The target is an ATPase, or possibly one domain of it.

Target sequence: MAKADLIAEPGTHEIIMTRTFNAPRDLLFKAMTDPDLVPQWWGQRANSTTVARLEARDGGSWRFVQNDAHGNEFGFHGVYHSVSLDKIIDTFEWEGLPGHVILETMTLEETENGQTTLTVSSVFQSVVDRDGMLMSGMEGGSNESYDRLDELLEKMYASKA

Starting minibinder sequence: HNMTPEEKKKQKIKDLLSQIEGNNGYIPYILVIIGGILDSKDLSFDAILEYAYRLLKLGGPAEPFIKELIETLKQ

Computed backbone of the complex, before any changes:
């Protein structure tokens, strides 16, 4: 089971996470861009995710709504600068902190063994914003989401065979 | 007793922030942002108050400390 690498140099306003998935790139890309698939992996296992909008194309926008076990609702949204099979550039904003926008660059690279390495570079508006995200427990939450994504990709690949 | 009223207010806010524990990552996230504003050279208690109201919306066992934080910021 792959574990995501995290790079967050002190004093910078960037977080880089890298993880390899046992699936071809087109399958990972589909799981990241299909409104029927995103709810099956995005977020922690205890929470549910609804896709309110997902326009995965240049200039499109997205909005996901997460609900926890206590009935609390958390909205997230962003806009796509560009979308391609190997690279997605978008913004990310938690609606509880309006105006704190993250620039995401997601690179999908297929390996020799038919796996795909996802690299997510998150650039924050300030070092304080970046440090706040680290202190939120984002690494653990992201690893849980990526574990769910692994499971989904395994099901998708098995049904394709 | 050489502390100014502003320095006393800042210290009380720091003490209150240390008592606010979250049930999810959103609370620590906001607390780090508040700490950054509190330590800035252009400190604005009104700016912190905005984030304190966002903490209050998250609720939970820390709510009494969040309410005291808000009262302190309004003084």
């Amino acid at each position: 089971m792959a574990k995501a690498d995290l790079i967050a140099e002190p004093g910078t306003h960037e977080i880089i996470m890298t993880r390899t998935f046992n699936a071809p790139r087109d399958l990972l890309f589909k799981a990241m861009t299909d409104p029927d698939l995103v709810p099956q992996w995005w977020g922690q296992r205890a929470n549910s995710t609804t896709v309110a909008r997902l326009e995965a194309r240049d200039g499109g926008s997205w909005r996901f709504v997460q609900n926890d076990a206590h009935g609390n609702e958390f909205g997230f949204h962003g806009v796509y600068h560009s979308v391609s099979l190997d690279k997605i550039i978008d913004t990310f904003e938690w609606e509880g902190l309006p105006g704190h926008v993250i620039l995401e660059t997601m690179t999908l690279e297929e390996t020799e063994n038919g796996q795909t390495t996802l690299t997510v570079s998150s650039v924050f508006q300030s070092v304080v914003d970046r440090d706040g995200m680290l202190m939120s427990g984002m690494e653990g939450g992201s690893n849980e989401s990526y574990d769910r994504l692994d499971e989904l990709l395994e099901k998708m690949y098995a049904s394709k065979a | 007793h050489n502390m100014t009223p502003e320095e006393k207010k800042k210290q009380k806010i720091k003490d209150l922030l240390s008592q606010i524990e979250g049930n999810n990552g959103y609370i620590p996230y906001i607390l780090v942002i508040i700490g950054g504003i509190l330590d800035s050279k252009d400190l604005s208690f009104d700016a912190i108050l905005e984030y304190a109201y966002r903490l209050l919306k998250l609720g939970g066992p820390a709510e009494p400390f969040i309410k005291e934080l808000i009262e302190t910021l309004k003084q």

All structures and binding outcomes here are computed predictions rather than measurements.

## Round 1: K10->E

The swap K10->E reverses a charge on binder helix 1, where the lysine has no steady contact with the target. The variant is predicted to engage the target less strongly than the starting design, which remains the baseline. It cannot be placed reliably on the target, and contacts do not explain the loss.

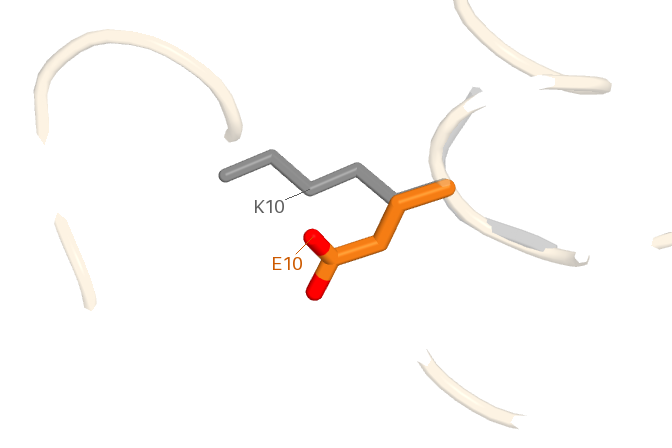
K10->E is overlaid on the earlier pose, with the old side chain gray and the new one orange; target residues, otherwise blue, are too distant to appear. In every panel, a dashed line is a polar contact in that particular model; some don't hold up in repeat predictions, and the text doesn't count them.

## Round 2: P28->R

P28->R replaces a helix 1 proline that only grazes target M135 and S136. Against the baseline, the variant is predicted to bind far tighter, and it is carried forward. The arginine packs against both residues and hydrogen-bonds to their backbone, so its reach and donor groups probably account for the gain.

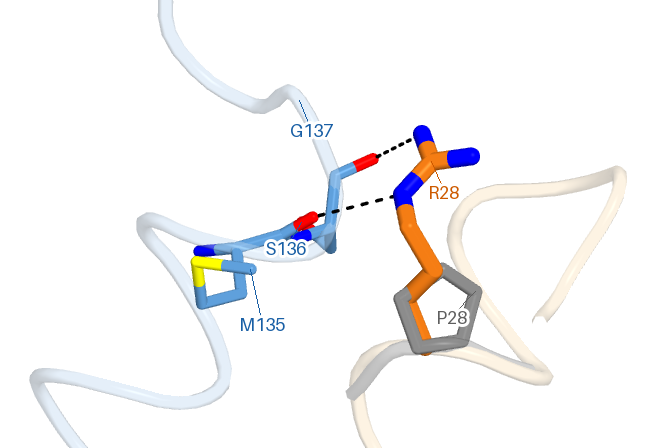
P28->R is shown with target M135, S136 and G137.

## Round 3: Y26->L

Y26->L removes a helix 1 ring that rests on target F74, F76 and W94. The modelled hold becomes looser, and the baseline stands. Leucine keeps F74 and W94 but misses F76, while binder R28 stops packing on target M135. In this setting, the smaller side chain seems to cover the aromatic patch less well.

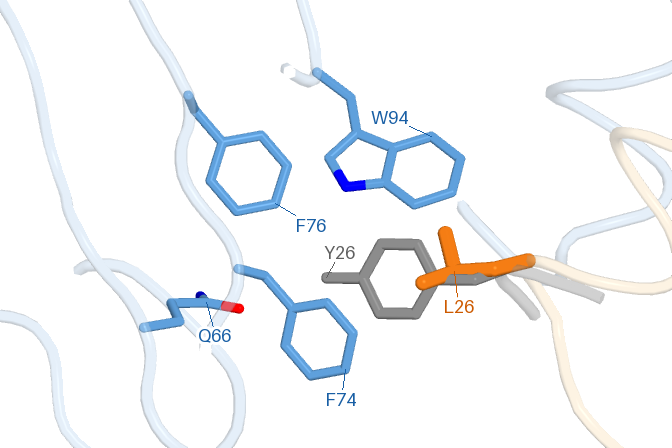
Y26->L is shown with target Q66, F74, F76 and W94.

## Round 4: Y29->F, Y51->N, P61->Q

On binder helix 1, Y29 touches target W94, L97, G132 and M133. On helix 2, Y51 packs against target L97 and H100 and hydrogen-bonds to H100, while P61 has no regular partner. With all three swapped, the variant outperforms the baseline in prediction and replaces it.

F29 lies against target L97, D129, G132, M133 and S136. N51 only brushes L97, binder I30 loses that residue, and Q61 stays free. Shedding a hydroxyl may help ring 29 fit this largely nonpolar surface, but no swap is isolated.

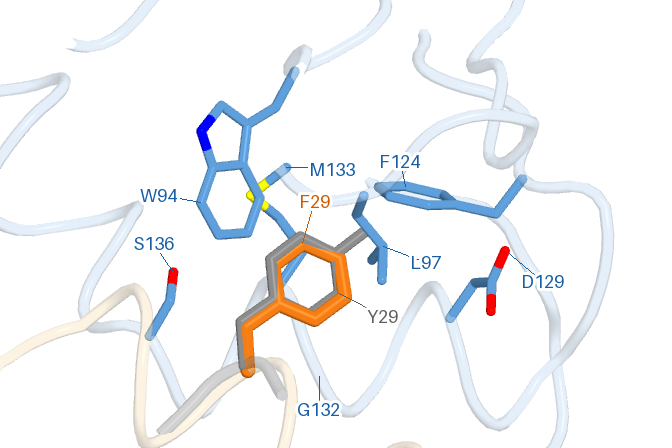
Y29->F is shown with target W94, L97, D129, G132, M133 and S136.

## Round 5: G22->F

G22->F adds a large ring at a helix 1 position with no lasting target contact. The swap appears to leave predicted affinity far lower, and it is dropped. The phenylalanine finds no steady partner either, so contacts leave the loss unexplained.

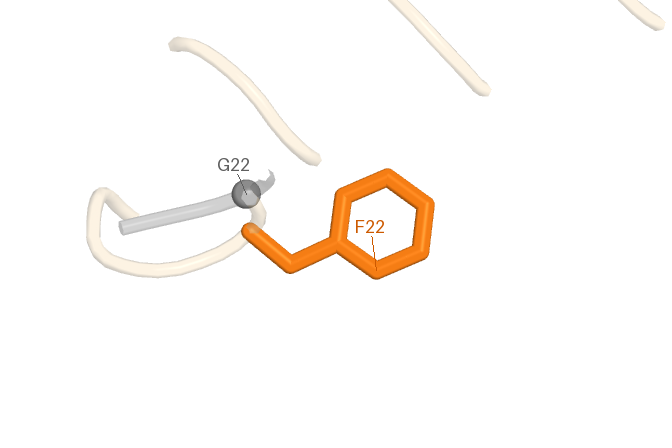
G22->F is shown with no target residue in range.

## Round 6: K14->E, G22->F, Y26->L

These swaps all fall on helix 1, where K14 and G22 lack steady contacts and Y26 meets target F74, F76 and W94. The variant is predicted to engage the target far less strongly than the baseline, which is kept. No dependable bound arrangement emerges, and the loss cannot be assigned to one swap.

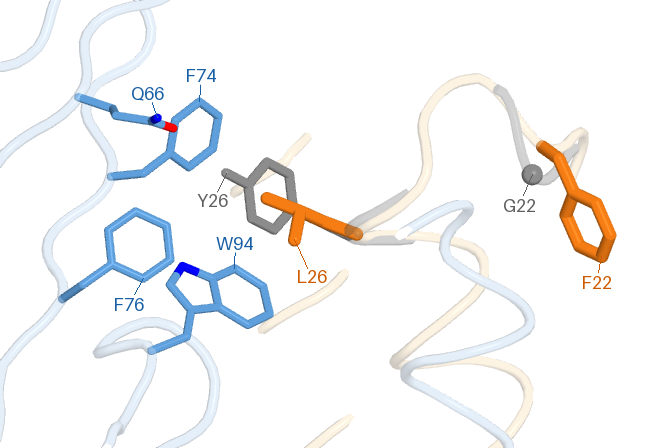
Y26->L and G22->F are shown with target Q66, F74, F76 and W94.

## Round 7: Q19->N, A47->E, P64->D

This round shortens Q19 on helix 1 and puts acids in place of A47 and P64 on helix 2; none of the three consistently touches the target. Compared with the baseline, the variant is expected to bind more weakly, and it is discarded. The new residues also lack steady contacts, leaving no evident cause.

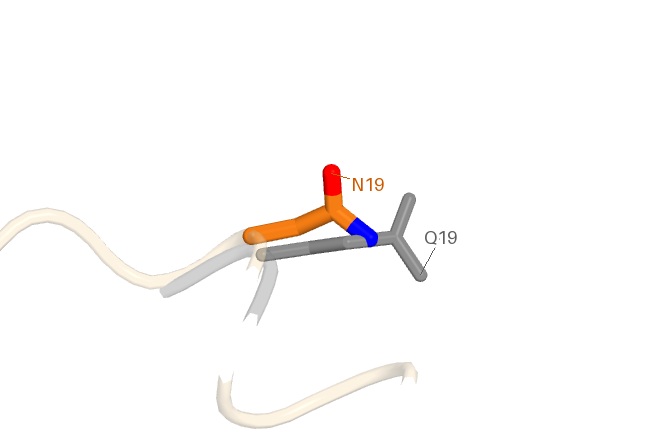
Q19->N is shown with no target residue nearby.

## Round 8: Y26->I, I33->L, N51->Y

Before these swaps, binder Y26 covers target F74, F76 and W94, binder I33 meets target H100, V128 and D129, and binder N51 grazes target L97. The change makes the computed hold far looser, so the baseline stays.

I26 misses F76, L33 adds L97, and Y51 packs against L97 and hydrogen-bonds to H100. Binder I30 regains L97, while binder R54 trades it for a hydrogen bond to the target G96 backbone. A β-branched residue at 26 may suit the helix and patch poorly, outweighing these additions, though the effects are not separated.

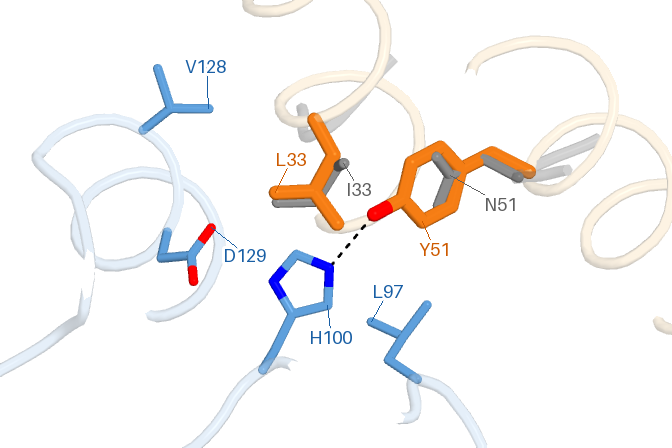
I33->L and N51->Y are shown with target L97, H100, V128 and D129.

## Round 9: G22->F, Y26->L, A47->E

Of the three binder residues swapped here, only Y26 has steady partners, target F74, F76 and W94. The set is predicted to outperform the baseline and is carried forward.

F22 now packs against target Q44 and F74, and L26 keeps F74 and W94. Binder Q19 gains packing on target A46 and hydrogen bonds to its backbone and to N47. Binder R28 loses both backbone bonds and its contact with target S136. Since G22->F and Y26->L each lose alone, leucine may let the helix settle so that F22 reaches the target. The pair also loses in round 6, so having E47 or keeping K14 seems to matter too.

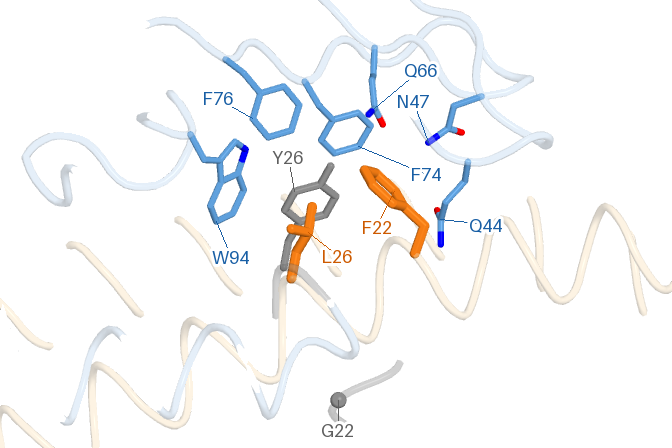
Y26->L and G22->F are shown with target Q44, N47, Q66, F74, F76 and W94.

## Round 10: Q19->N

Q19->N shortens a helix 1 side chain that packs against target A46 and D68 and hydrogen-bonds to N47 and the backbones of A46 and A69. Predicted affinity comes out far lower, and glutamine stays. The variant has no reliable placement; its amide, one methylene shorter, plausibly cannot span this polar network.

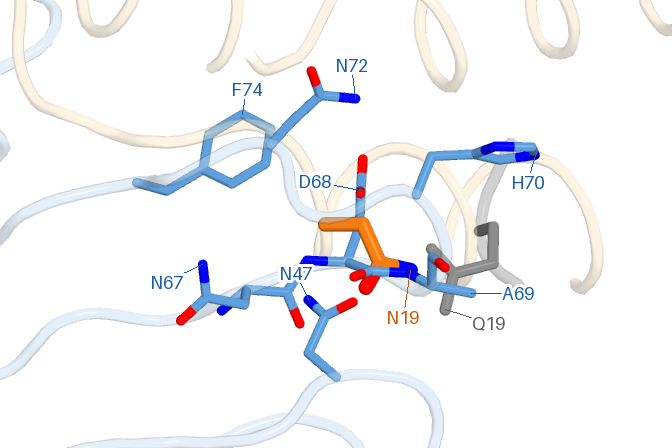
Q19->N is overlaid on the earlier pose, near target N47, D68, A69 and H70.

## Round 11: F22->I

F22->I replaces the helix 1 ring lying against target Q44 and F74. The variant is predicted to engage the target far less strongly than the baseline, which keeps F22. Its position on the target is uncertain, but a short, branched side chain probably cannot reproduce the ring's broad contact.

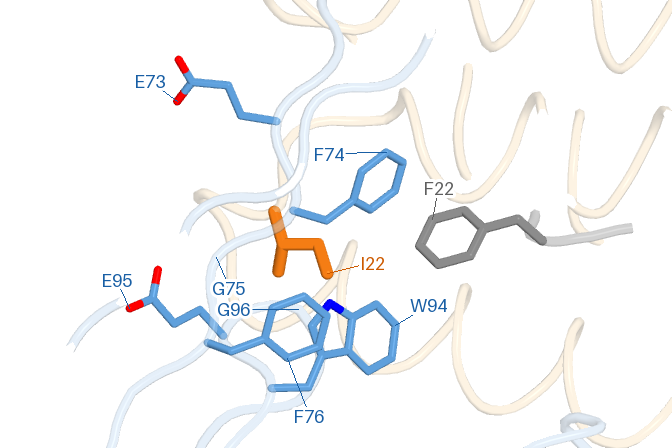
F22->I is overlaid on the earlier pose, near target F74, F76 and W94.

## Round 12: L26->M, R28->E, I30->L

Along binder helix 1, L26 touches target F74 and W94, R28 touches target M135, and I30 touches target W94. Against the baseline, the triple variant is expected to bind far more weakly and is set aside. No trustworthy complex results. Glutamate may be unwelcome near the backbone carbonyls of the target helix, although either hydrophobic swap could contribute.

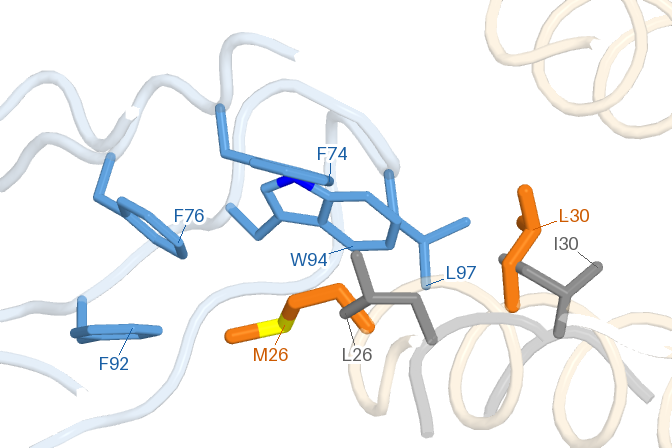
L26->M and I30->L are shown with target F74, F76, F92, W94 and L97.

## Round 13: F29->N, L58->I, F65->V

Binder F29 rests on target L97, D129 and G132. On helix 2, L58 skims target F74 and W94, and F65 meets target D68, A69 and H70. The swaps leave the modelled hold about the same, and the baseline is retained.

N29 keeps only G132 and V65 only H70, but I58 packs against W94. Binder I33, Q61 and E68 gain contacts with target V128, N72 and H70, respectively, while binder Q19 and R54 each lose a hydrogen bond. Gains and losses may cancel.

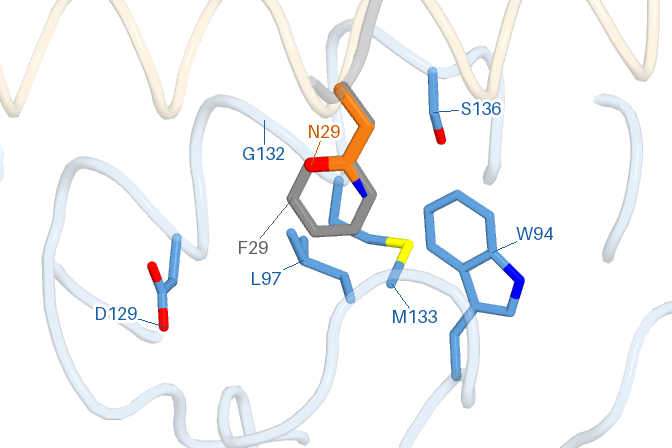
F29->N is shown with target W94, L97, D129, G132, M133 and S136.

## Round 14: L17->I

L17->I alters the branching of a helix 1 residue with no regular target partner. The variant roughly matches the baseline in prediction and is not adopted. Isoleucine likewise stays off the interface, which probably explains the tolerance.

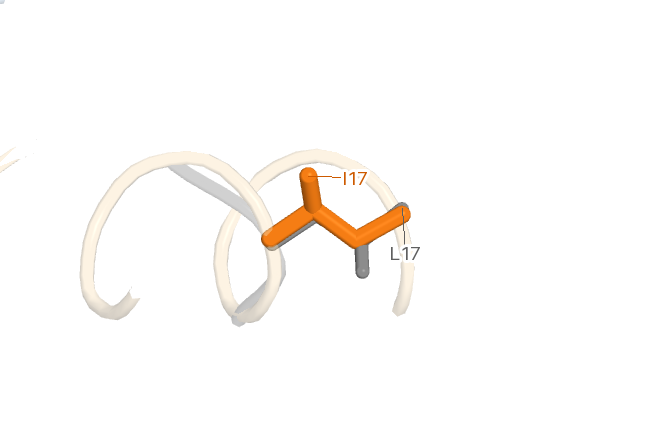
L17->I is shown with no target residue close enough to draw.

## Round 15: R28->W, F29->S, I33->K

These helix 1 swaps affect R28, against target M135; F29, against target L97, D129 and G132; and I33, against target L97, H100 and D129. They appear to leave predicted affinity far lower, and the baseline stands. The variant lacks a well-defined binding mode. Making two hydrophobic contacts polar is a plausible cause, though the bulky tryptophan may share responsibility.

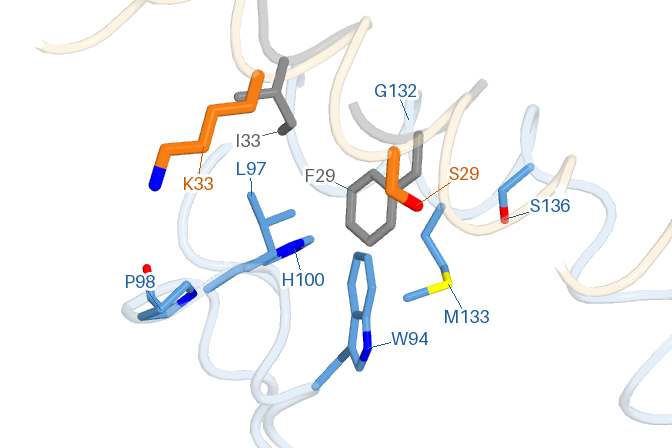
F29->S and I33->K are shown with target W94, L97, H100, G132 and M133.

## Round 16: N23->L, G59->I, P64->D

N23 on helix 1 and G59 on helix 2 have no steady target contacts, while binder P64 leans on target H70. The triple variant is predicted to engage the target more strongly and becomes the baseline.

L23 packs against target F74, I59 has no steady partner, and D64 only grazes H70. Binder Q19 exchanges target A46 and A69 for a hydrogen bond to D68. Binder R28 regains its bond to the target M135 backbone, and binder F29 adds target M133. Extra nonpolar cover on F74 may help, but L23 is not tested alone.

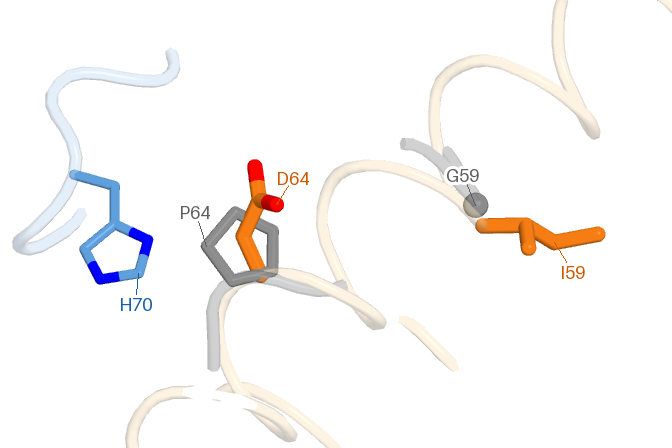
P64->D and G59->I are shown with target H70.

## Round 17: L26->Y

L26->Y restores the original tyrosine where leucine touches target F74 and W94. Relative to the baseline, the variant is predicted to bind more weakly, so leucine stays. Tyrosine keeps W94 and trades F74 for target F76. Despite a few new contacts elsewhere, binder Q19 loses its bond to target D68 and binder F29 loses W94. The reversal from round 3 suggests that the preferred size depends on neighbors, with tyrosine perhaps too bulky once F22 and L23 share the patch.

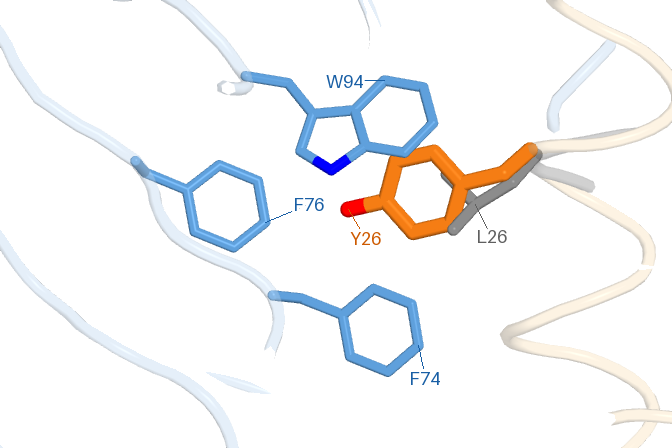
L26->Y is shown with target F74, F76 and W94.

## Final design and target preferences

The best design is the round 16 variant, predicted to bind far better than the start through a confidently modelled interface. It carries G22->F, N23->L, Y26->L, P28->R, Y29->F, A47->E, Y51->N, G59->I, P61->Q and P64->D.

Final sequence: HNMTPEEKKKQKIKDLLSQIEFLNGLIRFILVIIGGILDSKDLSFDEILENAYRLLKLIGQAEDFIKELIETLKQ

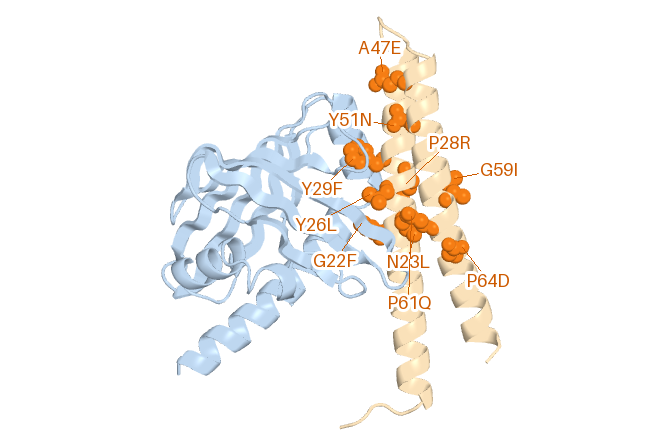
The final complex shows the target in pale blue and the binder in pale orange, with side chains changed from the start as orange spheres.

The predictions favor a hydrophobic face on helix 1, with binder F22, L23, L26 and I30 covering target F74 and W94. Binder F29, V32 and I33 extend it over target L97, H100 and the helix around G132. Long polar side chains are favored at the edges: glutamine at 19 bonds to target Q44, N47 and D68, and arginine at 28 to the target M135 backbone. Helix 2 adds support, with R54 bonding to the target G96 backbone and Q61, F65 and E68 meeting the target stretch from D68 to N72.

The predictions disfavor shortening Q19, replacing the F22 ring with isoleucine, and reversing the charge of K10. Combinations that put an acid at 28, or polar residues at both 29 and 33, also fare poorly. Positions 22 and 26 are best chosen together, as the models prefer tyrosine at 26 in a design with G22, but leucine in one with F22 and L23.